# Exploring a minibinder's interface with a response regulator domain

The target is a response regulatory domain-containing protein from Pseudomonadota bacteria, and the sequence used here may be just one domain of it. The site combines a helical face, which mixes nonpolar and acidic side chains, with neighbouring loops.

Target sequence: MIVEDQAILAMELELVLGDAGCDVVGCAMDREGAFQIAERERPTLALVDVNLLDGMTGPQIAHRLVTEYGTAVVFLTANPEQIPDGFAGALGAVCKPFDEQTIRAVVAFAGQFILNRTVGDPPRKFRLAPWLSTPPATIAPH

Starting design, a 67-residue minibinder: SRRVDFEADEEFAELASRLREAKREGDREELREVMEAVYERLKNYYGGNEGEAFVAFWRFMKYAFRQ

In silico complex, binder last:
């Protein structure tokens, strides 16, 4: 799912994600649109802007997507300082402007987390959420 | 609200063709120009309703690439 109020950027992201092998199940510009898609489509990953058509509602969207729908969230923002300290349960953030290579790497990172509940190496230009910066549990030797 | 029929409107069909060619060629400037033209036409179709135009824009992208 894409949550972005800049229509051209949202469609550019849809093309990049499609080329990366993602099925984009919907795009929304605000909270109402995002939650309607989440309820209907049950996305596994959402790219969410902090500032949207209905204000700085990205963190509220992320929190509800994580807690109510189990959706993995990555923020897309020009202003990462506006993200709350806990990242609202998101995996991290990508600063605008971003390139296609960064988005593809973020999708791969998020996919590993979704499938395995493991934290890989953060992509370049990706701000890992503080709650994920703890090293993975030590593998006990046998 | 009334759904736009992209196949019945020759201008949308032509914009879809331009979009496919621009993507095939990797012409990012043309891709953006076509997307802007599509979104502007959709906003006019829906009387400036950006929410409806945005939903239609996403449907247009699916129509253009049949995904």
């Amino acid at each position: 799912m894409i949550v972005e109020d800049q229509a051209i950027l949202a469609m550019e992201l849809e093309l990049v994600l499609g080329d990366a092998g993602c099925d984009v199940v919907g795009c929304a510009m605000d909270r109402e649109g995002a939650f309607q898609i989440a309820e209907r489509e049950r996305p596994t990953l959402a790219l969410v802007d902090v500032n949207l058509l209905d204000g700085m509602t990205g963190p509220q969207i992320a929190h509800r997507l994580v807690t109510e729908y189990g959706t993995a969230v990555v923020f897309l923002t020009a202003n990462p300082e506006q993200i709350p300290d806990g990242f609202a349960g998101a995996l991290g953030a990508v600063c605008k402007p971003f390139d296609e290579q960064t988005i593809r790497a973020v999708v791969a990172f998020a996919g590993q987390f979704i499938l395995n509940r493991t934290v890989g190496d953060p992509p370049r230009k990706f701000r890992l959420a503080p709650w994920l910066s703890t090293p993975p549990a030590t593998i006990a030797p046998h | 609200s009334r759904r736009v029929d992209f196949e019945a409107d020759e201008e949308f069909a032509e914009l879809a063709s331009r979009l496919r060619e621009a993507k095939r060629e990797g012409d990012r400037e043309e891709l953006r120009e076509v997307m802007e033209a599509v979104y502007e036409r959709l906003k006019n179709y829906y009387g400036g309703n950006e929410g409806e135009a945005f939903v239609a824009f996403w449907r247009f992208m699916k129509y253009a690439f049949r995904q």

The target's helical face offers nonpolar A7, I8, A10, M11 and L15 alongside acidic E12, E14 and D19, and an adjoining loop runs from D23 to D30. The binder meets this surface mainly with its second and third helices.

All structures and binding effects here are model predictions, and experiments might show otherwise. In each round, a script mutates the best design so far, and the variant is compared with that design.

## Round 1: F to L at position 54

With F to L at position 54, predicted binding is much weaker. The binder's F54, on helix 3, lies against the target's A7, A10 and M11 and reaches C27, A28 and M29 in the loop. With leucine, the model cannot place the binder reliably. Leucine is still hydrophobic, so the ring's size and flat shape probably matter for spanning helix and loop.

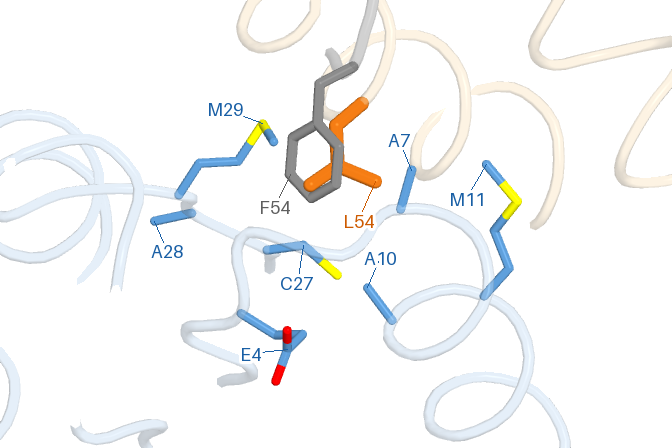
F to L at position 54 near target A7, A10, M11 and C27 to M29, with the old side chain gray, the new one orange and target residues blue. Dashes in these pictures mark polar contacts in a single prediction; only those that persist from model to model count as bonds in the text.

## Round 2: R to E at position 32, W to S at position 58

This round pairs R to E at position 32 with W to S at position 58, and computed binding goes down. On helix 2, the binder's R32 forms a salt bridge with target E12, whereas glutamate puts like charges together. On helix 3, W58 covers target M11 and V25 to G26 and C27, while little serine only grazes the surface. Either change could be costly, and a new contact between binder L31 and target L15 does not make up the difference.

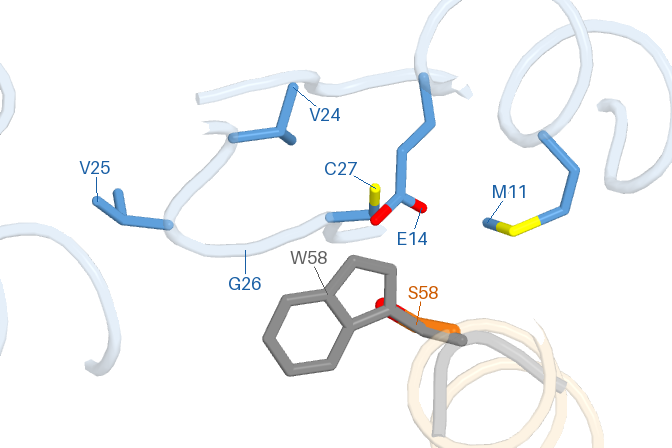
W to S at position 58, with target M11, E14 and V24 to C27.

## Round 3: M to N at position 35, K to F at position 62

Combining M to N at position 35 with K to F at position 62 weakens predicted binding. Originally, the binder's M35 on helix 2 nestles among target I8, M11, E12 and L15, and K62 on helix 3 pairs with target E14. The variant docks elsewhere: N35 hydrogen-bonds to the backbone of target E68, and F62 meets target F113 and R117. Losing both a greasy contact and a charge pair may make the original site less attractive.

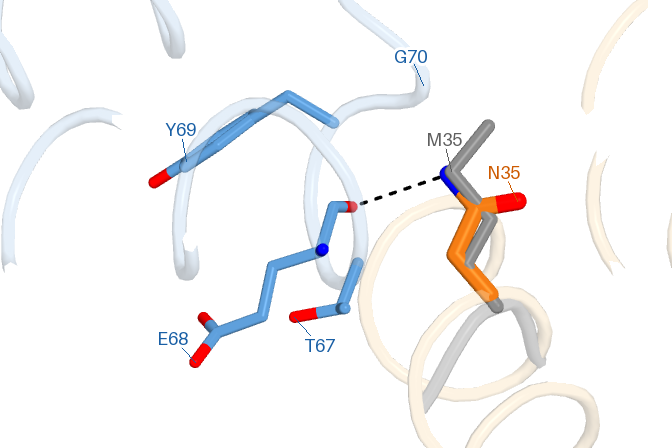
M to N at position 35 near target T67 to G70, with the old binder laid onto the new pose.

## Round 4: F to N at position 54

Computed binding falls steeply with F to N at position 54. No dependable arrangement of the complex emerges. Asparagine is small and polar, so it is likely a poor substitute for a ring lying against the target's alanines and methionines.

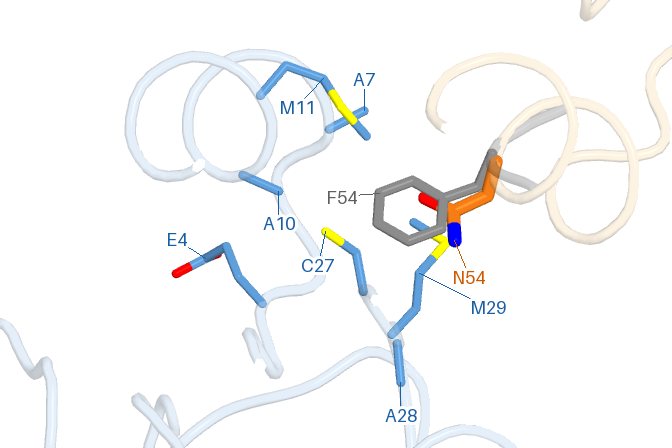
F to N at position 54, laid onto the earlier design's pose, with target A7, A10, M11 and C27 to M29.

## Round 5: M to E at position 35

Changing M to E at position 35 makes predicted binding far weaker. The docking becomes uncertain, so only the old contacts can guide us. A glutamate in methionine's place would press a charge against target I8, M11 and L15, close to the already negative E12. That mismatch is a plausible cause.

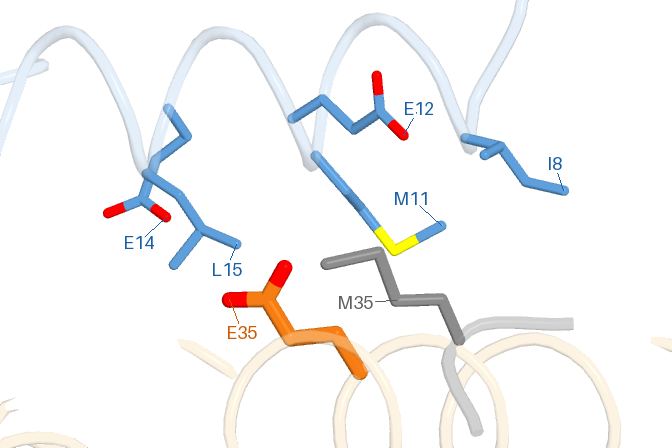
M to E at position 35, with target I8, M11, E12, E14 and L15.

## Round 6: R to N at position 32, Q to E at position 67

After R to N at position 32 and Q to E at position 67, computed binding drops sharply. The model no longer settles on a placement. Asparagine cannot keep R32's salt bridge with target E12, and the binder's terminal Q67 has no steady target contact to lose. Both mutations make the binder more negative, which may suit this acidic site poorly. Still, the round 2 variant stays docked without that bridge, so the contacts don't fully explain the drop.

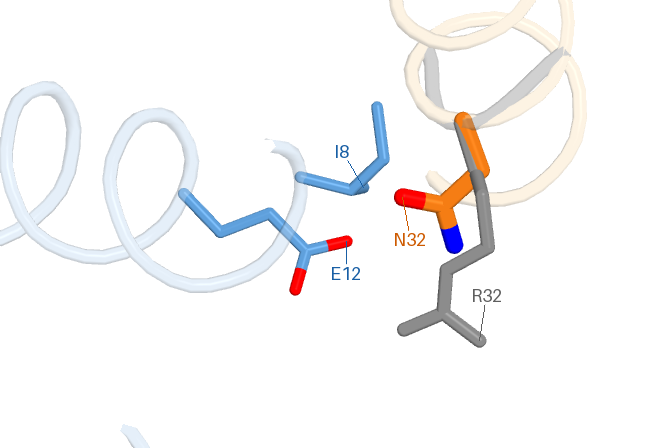
R to N at position 32, laid onto the earlier design's pose, with target I8 and E12.

## Round 7: F to L at position 54, K to P at position 62

Together, F to L at position 54 and K to P at position 62 give much weaker predicted binding. The binder's position is again unresolved. Proline removes the charge that pairs with target E14 and tends to disrupt helices. But the leucine alone causes a large drop in round 1, so proline's share is unknown.

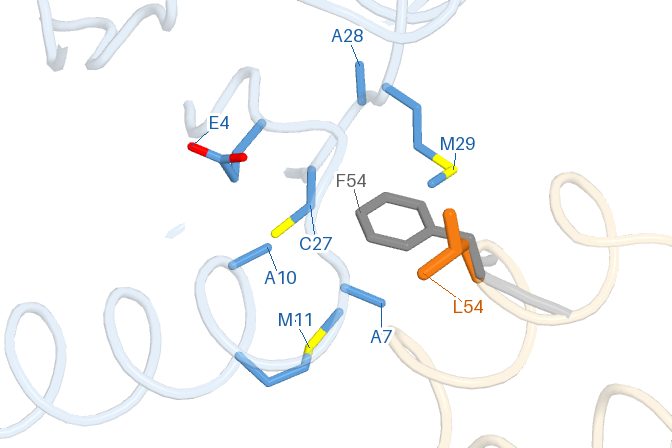
F to L at position 54, laid onto the earlier design's pose, with target A7, A10, M11 and C27 to M29.

## Round 8: G to I at position 51

With G to I at position 51, predicted binding is stronger. The binder's G51, on helix 3, has no side chain and no steady contact with the target. Isoleucine reaches the target's M29 and L53, probably extending the hydrophobic patch next to binder F54. Replacing flexible glycine may also steady the helix. This variant becomes the best design so far.

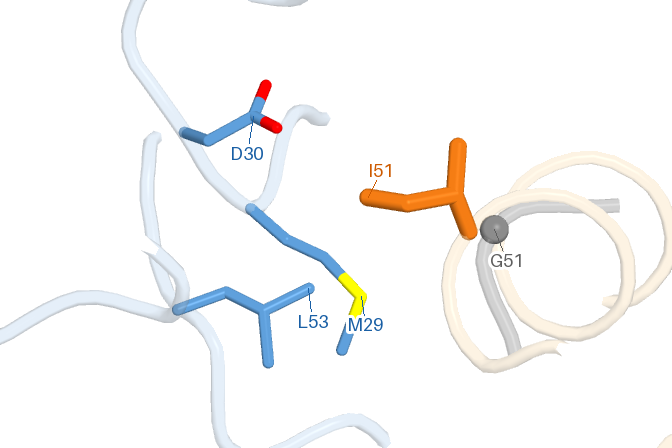
G to I at position 51, with target M29, D30 and L53.

## Round 9: E to R at position 36

Swapping E to R at position 36 sends computed binding far down. The binder's E36, on helix 2, rests against target I8, and with arginine there is no trustworthy docking. A positive charge might seem a good match for an acidic target, but this position's partner is nonpolar. The old contact does not explain such a large loss.

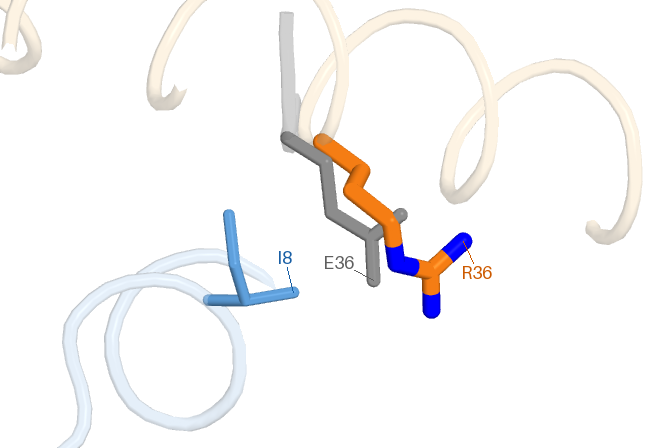
E to R at position 36, with target I8.

## Round 10: E to F at position 36, F to V at position 54

Predicted binding is far weaker with E to F at position 36 and F to V at position 54. The model gives no clear placement from which to read new contacts. Valine is probably too short to span the target's helix and loop as F54 does. Whether a ring at position 36 could suit target I8 cannot be separated from that.

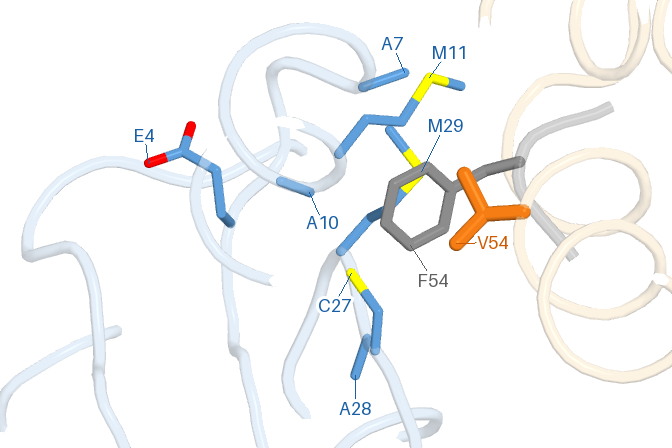
F to V at position 54, with target A7, A10, M11 and C27 to M29.

## Round 11: F to M at position 57, W to S at position 58

Computed binding goes down with F to M at position 57 and W to S at position 58. On helix 3, the binder's F57 touches target A7, I8 and M11, but methionine keeps only M11. Serine gives up tryptophan's hold on the target loop and just brushes M11 and E14. Binder K62 also loses a hydrogen bond to the backbone of target V24. Thinner coverage is the likely cause, though neither mutation is tested alone.

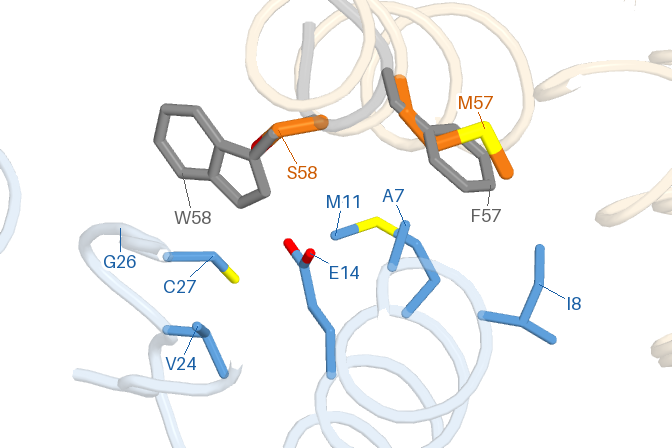
F to M at position 57 and W to S at position 58, with target A7, I8, M11, E14, V24, G26 and C27.

## Round 12: Y to W at position 39, W to F at position 58

Computed binding goes up with Y to W at position 39 and W to F at position 58. On helix 2, the binder's Y39 touches target A7, and the larger tryptophan adds I8 and M29. At position 58, phenylalanine keeps the contacts with target M11 and V25 to C27 while gaining E14 and V24. Both rings seem to fit their surroundings more fully, but the gain belongs to the pair. Both join I51 in the best design so far.

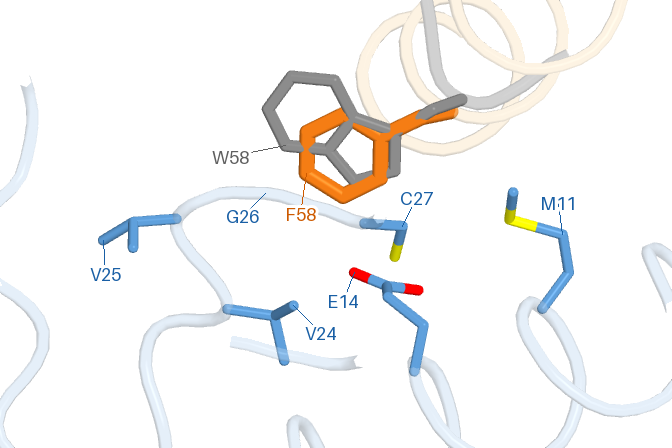
W to F at position 58, with target M11, E14 and V24 to C27.

## Round 13: M to L at position 35, F to K at position 65

With M to L at position 35 and F to K at position 65, predicted binding is about the same. Leucine keeps target I8 and M11 but lets go of E12 and L15. Near the end of helix 3, the binder trades F65's contact with target L15 for a salt bridge from K65 to E14, while K62 loses its own bridge to E14. Gains and losses may roughly cancel, and neither mutation is kept.

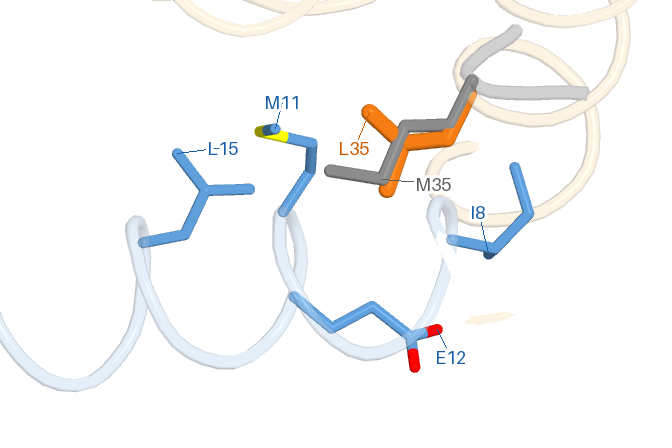
M to L at position 35, with target I8, M11, E12 and L15.

## Round 14: K to Y at position 62

Changing K to Y at position 62 weakens predicted binding. In the best design so far, the binder's K62 forms salt bridges with target E14 and D23 and hydrogen-bonds to the backbone of V24. Tyrosine preserves only the hydrogen bond, which suggests that positive charge is valuable beside these acids.

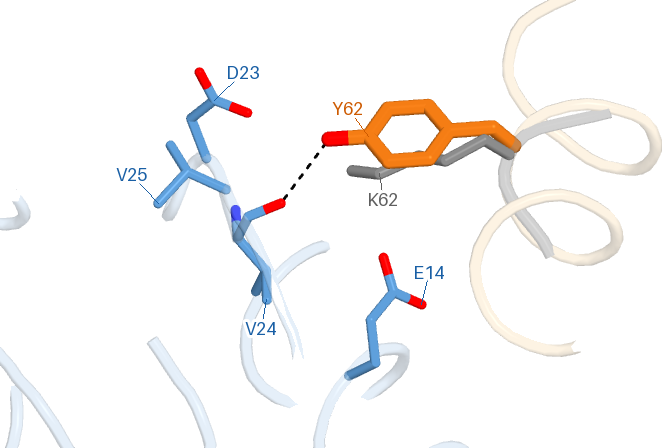
K to Y at position 62, with target E14, D23, V24 and V25.

## Round 15: M to L at position 35, F to L at position 57

Computed binding holds roughly steady with M to L at position 35 and F to L at position 57. The binder's L35 retains target I8 and M11, and L57 retains A7 and M11 while losing I8. Binder K62 also drops its bridge to target D23. Leucine apparently supplies enough nonpolar surface at both positions, but the variant is not carried forward.

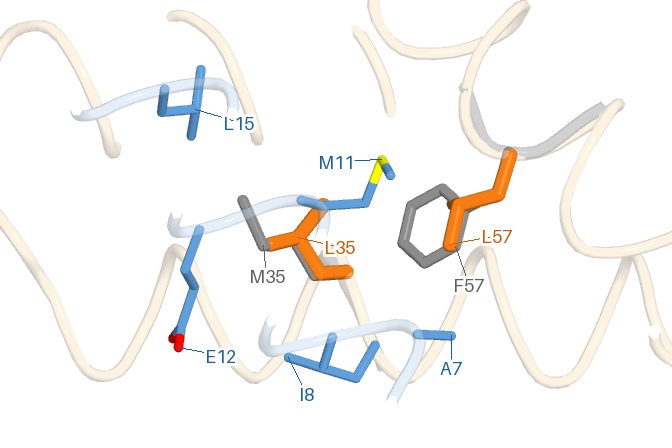
M to L at position 35 and F to L at position 57, with target A7, I8, M11, E12 and L15.

## Round 16: F to K at position 54, F to Y at position 58

Predicted binding becomes much weaker with F to K at position 54 and F to Y at position 58. The complex cannot be modelled with confidence. Lysine would bring a charge into the nonpolar patch around target A10 and M11, and earlier substitutions make position 54 the likelier cause. The effect of tyrosine's added hydroxyl remains unknown.

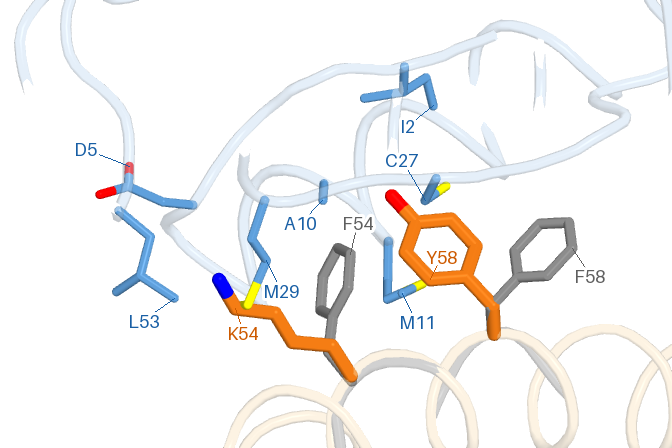
F to K at position 54 and F to Y at position 58, laid onto the earlier design's pose, with target A10, M11, C27 and M29.

## Round 17: E to Q at position 50

Changing E to Q at position 50 leaves computed binding essentially level. Either side chain, on the binder's helix 3, leans against target M29. Their shapes are similar, so this contact probably depends little on charge. E50 stays.

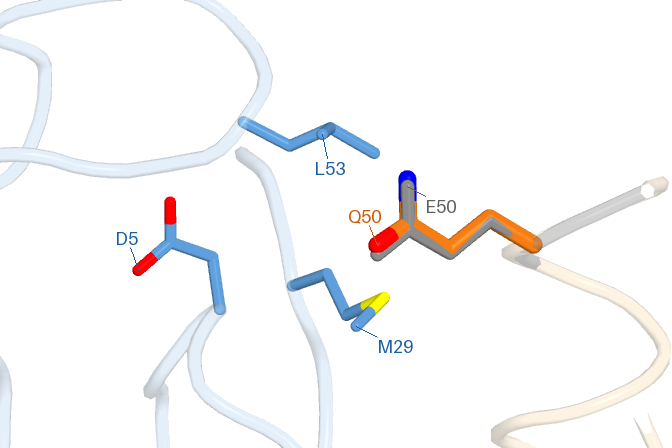
E to Q at position 50, with target D5, M29 and L53.

## Round 18: M to L at position 35

On its own, M to L at position 35 makes no real difference to predicted binding. Of methionine's partners, target I8, M11, E12 and L15, leucine keeps only I8. Set beside the glutamate result, this suggests that nonpolar character matters more here than the exact contacts. M35 stays.

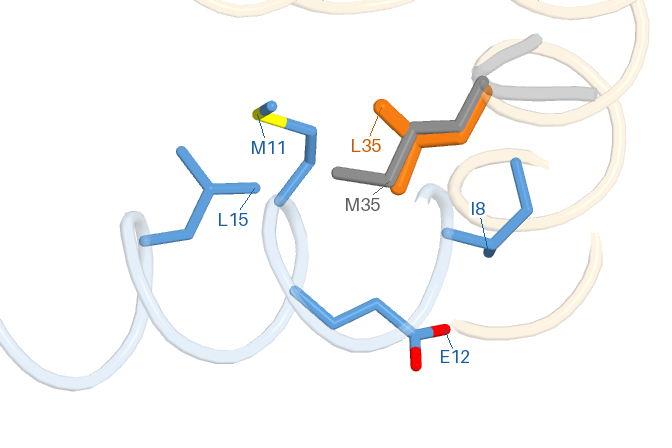
M to L at position 35, with target I8, M11, E12 and L15.

## What this target wants from a binder

The best design overall comes from round 12 and carries G to I at position 51, Y to W at position 39 and W to F at position 58. Its modelled interface is confident, and its predicted binding is much stronger than the starting design's.

Final design: SRRVDFEADEEFAELASRLREAKREGDREELREVMEAVWERLKNYYGGNEIEAFVAFFRFMKYAFRQ

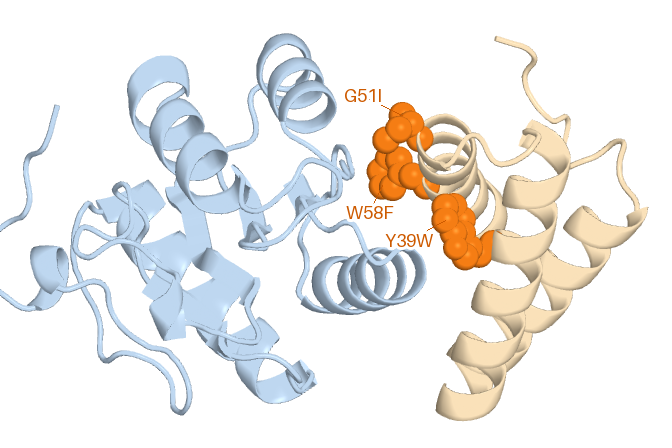
The whole final complex, with the target pale blue, the binder pale orange and side chains that differ from the start as orange spheres.

The predictions favor a hydrophobic core around the target's M11, with phenylalanine at binder position 54 linking the target's helix and loop. Every variant that replaces this ring fares far worse. They also favor isoleucine at binder position 51, reaching target M29 and L53, and the pairing of W39 with F58. Binder positions 35 and 57 suit nonpolar side chains, with leucine tolerated at both.

Around that core, the predictions favor lysine at binder position 62, facing target E14 and D23. Keeping binder R32 opposite target E12 looks prudent, although it is never changed alone. Binder E36 is best retained, for reasons the contacts leave unclear, while position 50 accepts glutamate or glutamine.

The changes to avoid, on these predictions, are smaller, polar or charged residues at position 54, an acid at 35, arginine at 36 and loss of the positive charge at 62. Serine at 58 is also suspect, since both variants carrying it have weaker computed binding.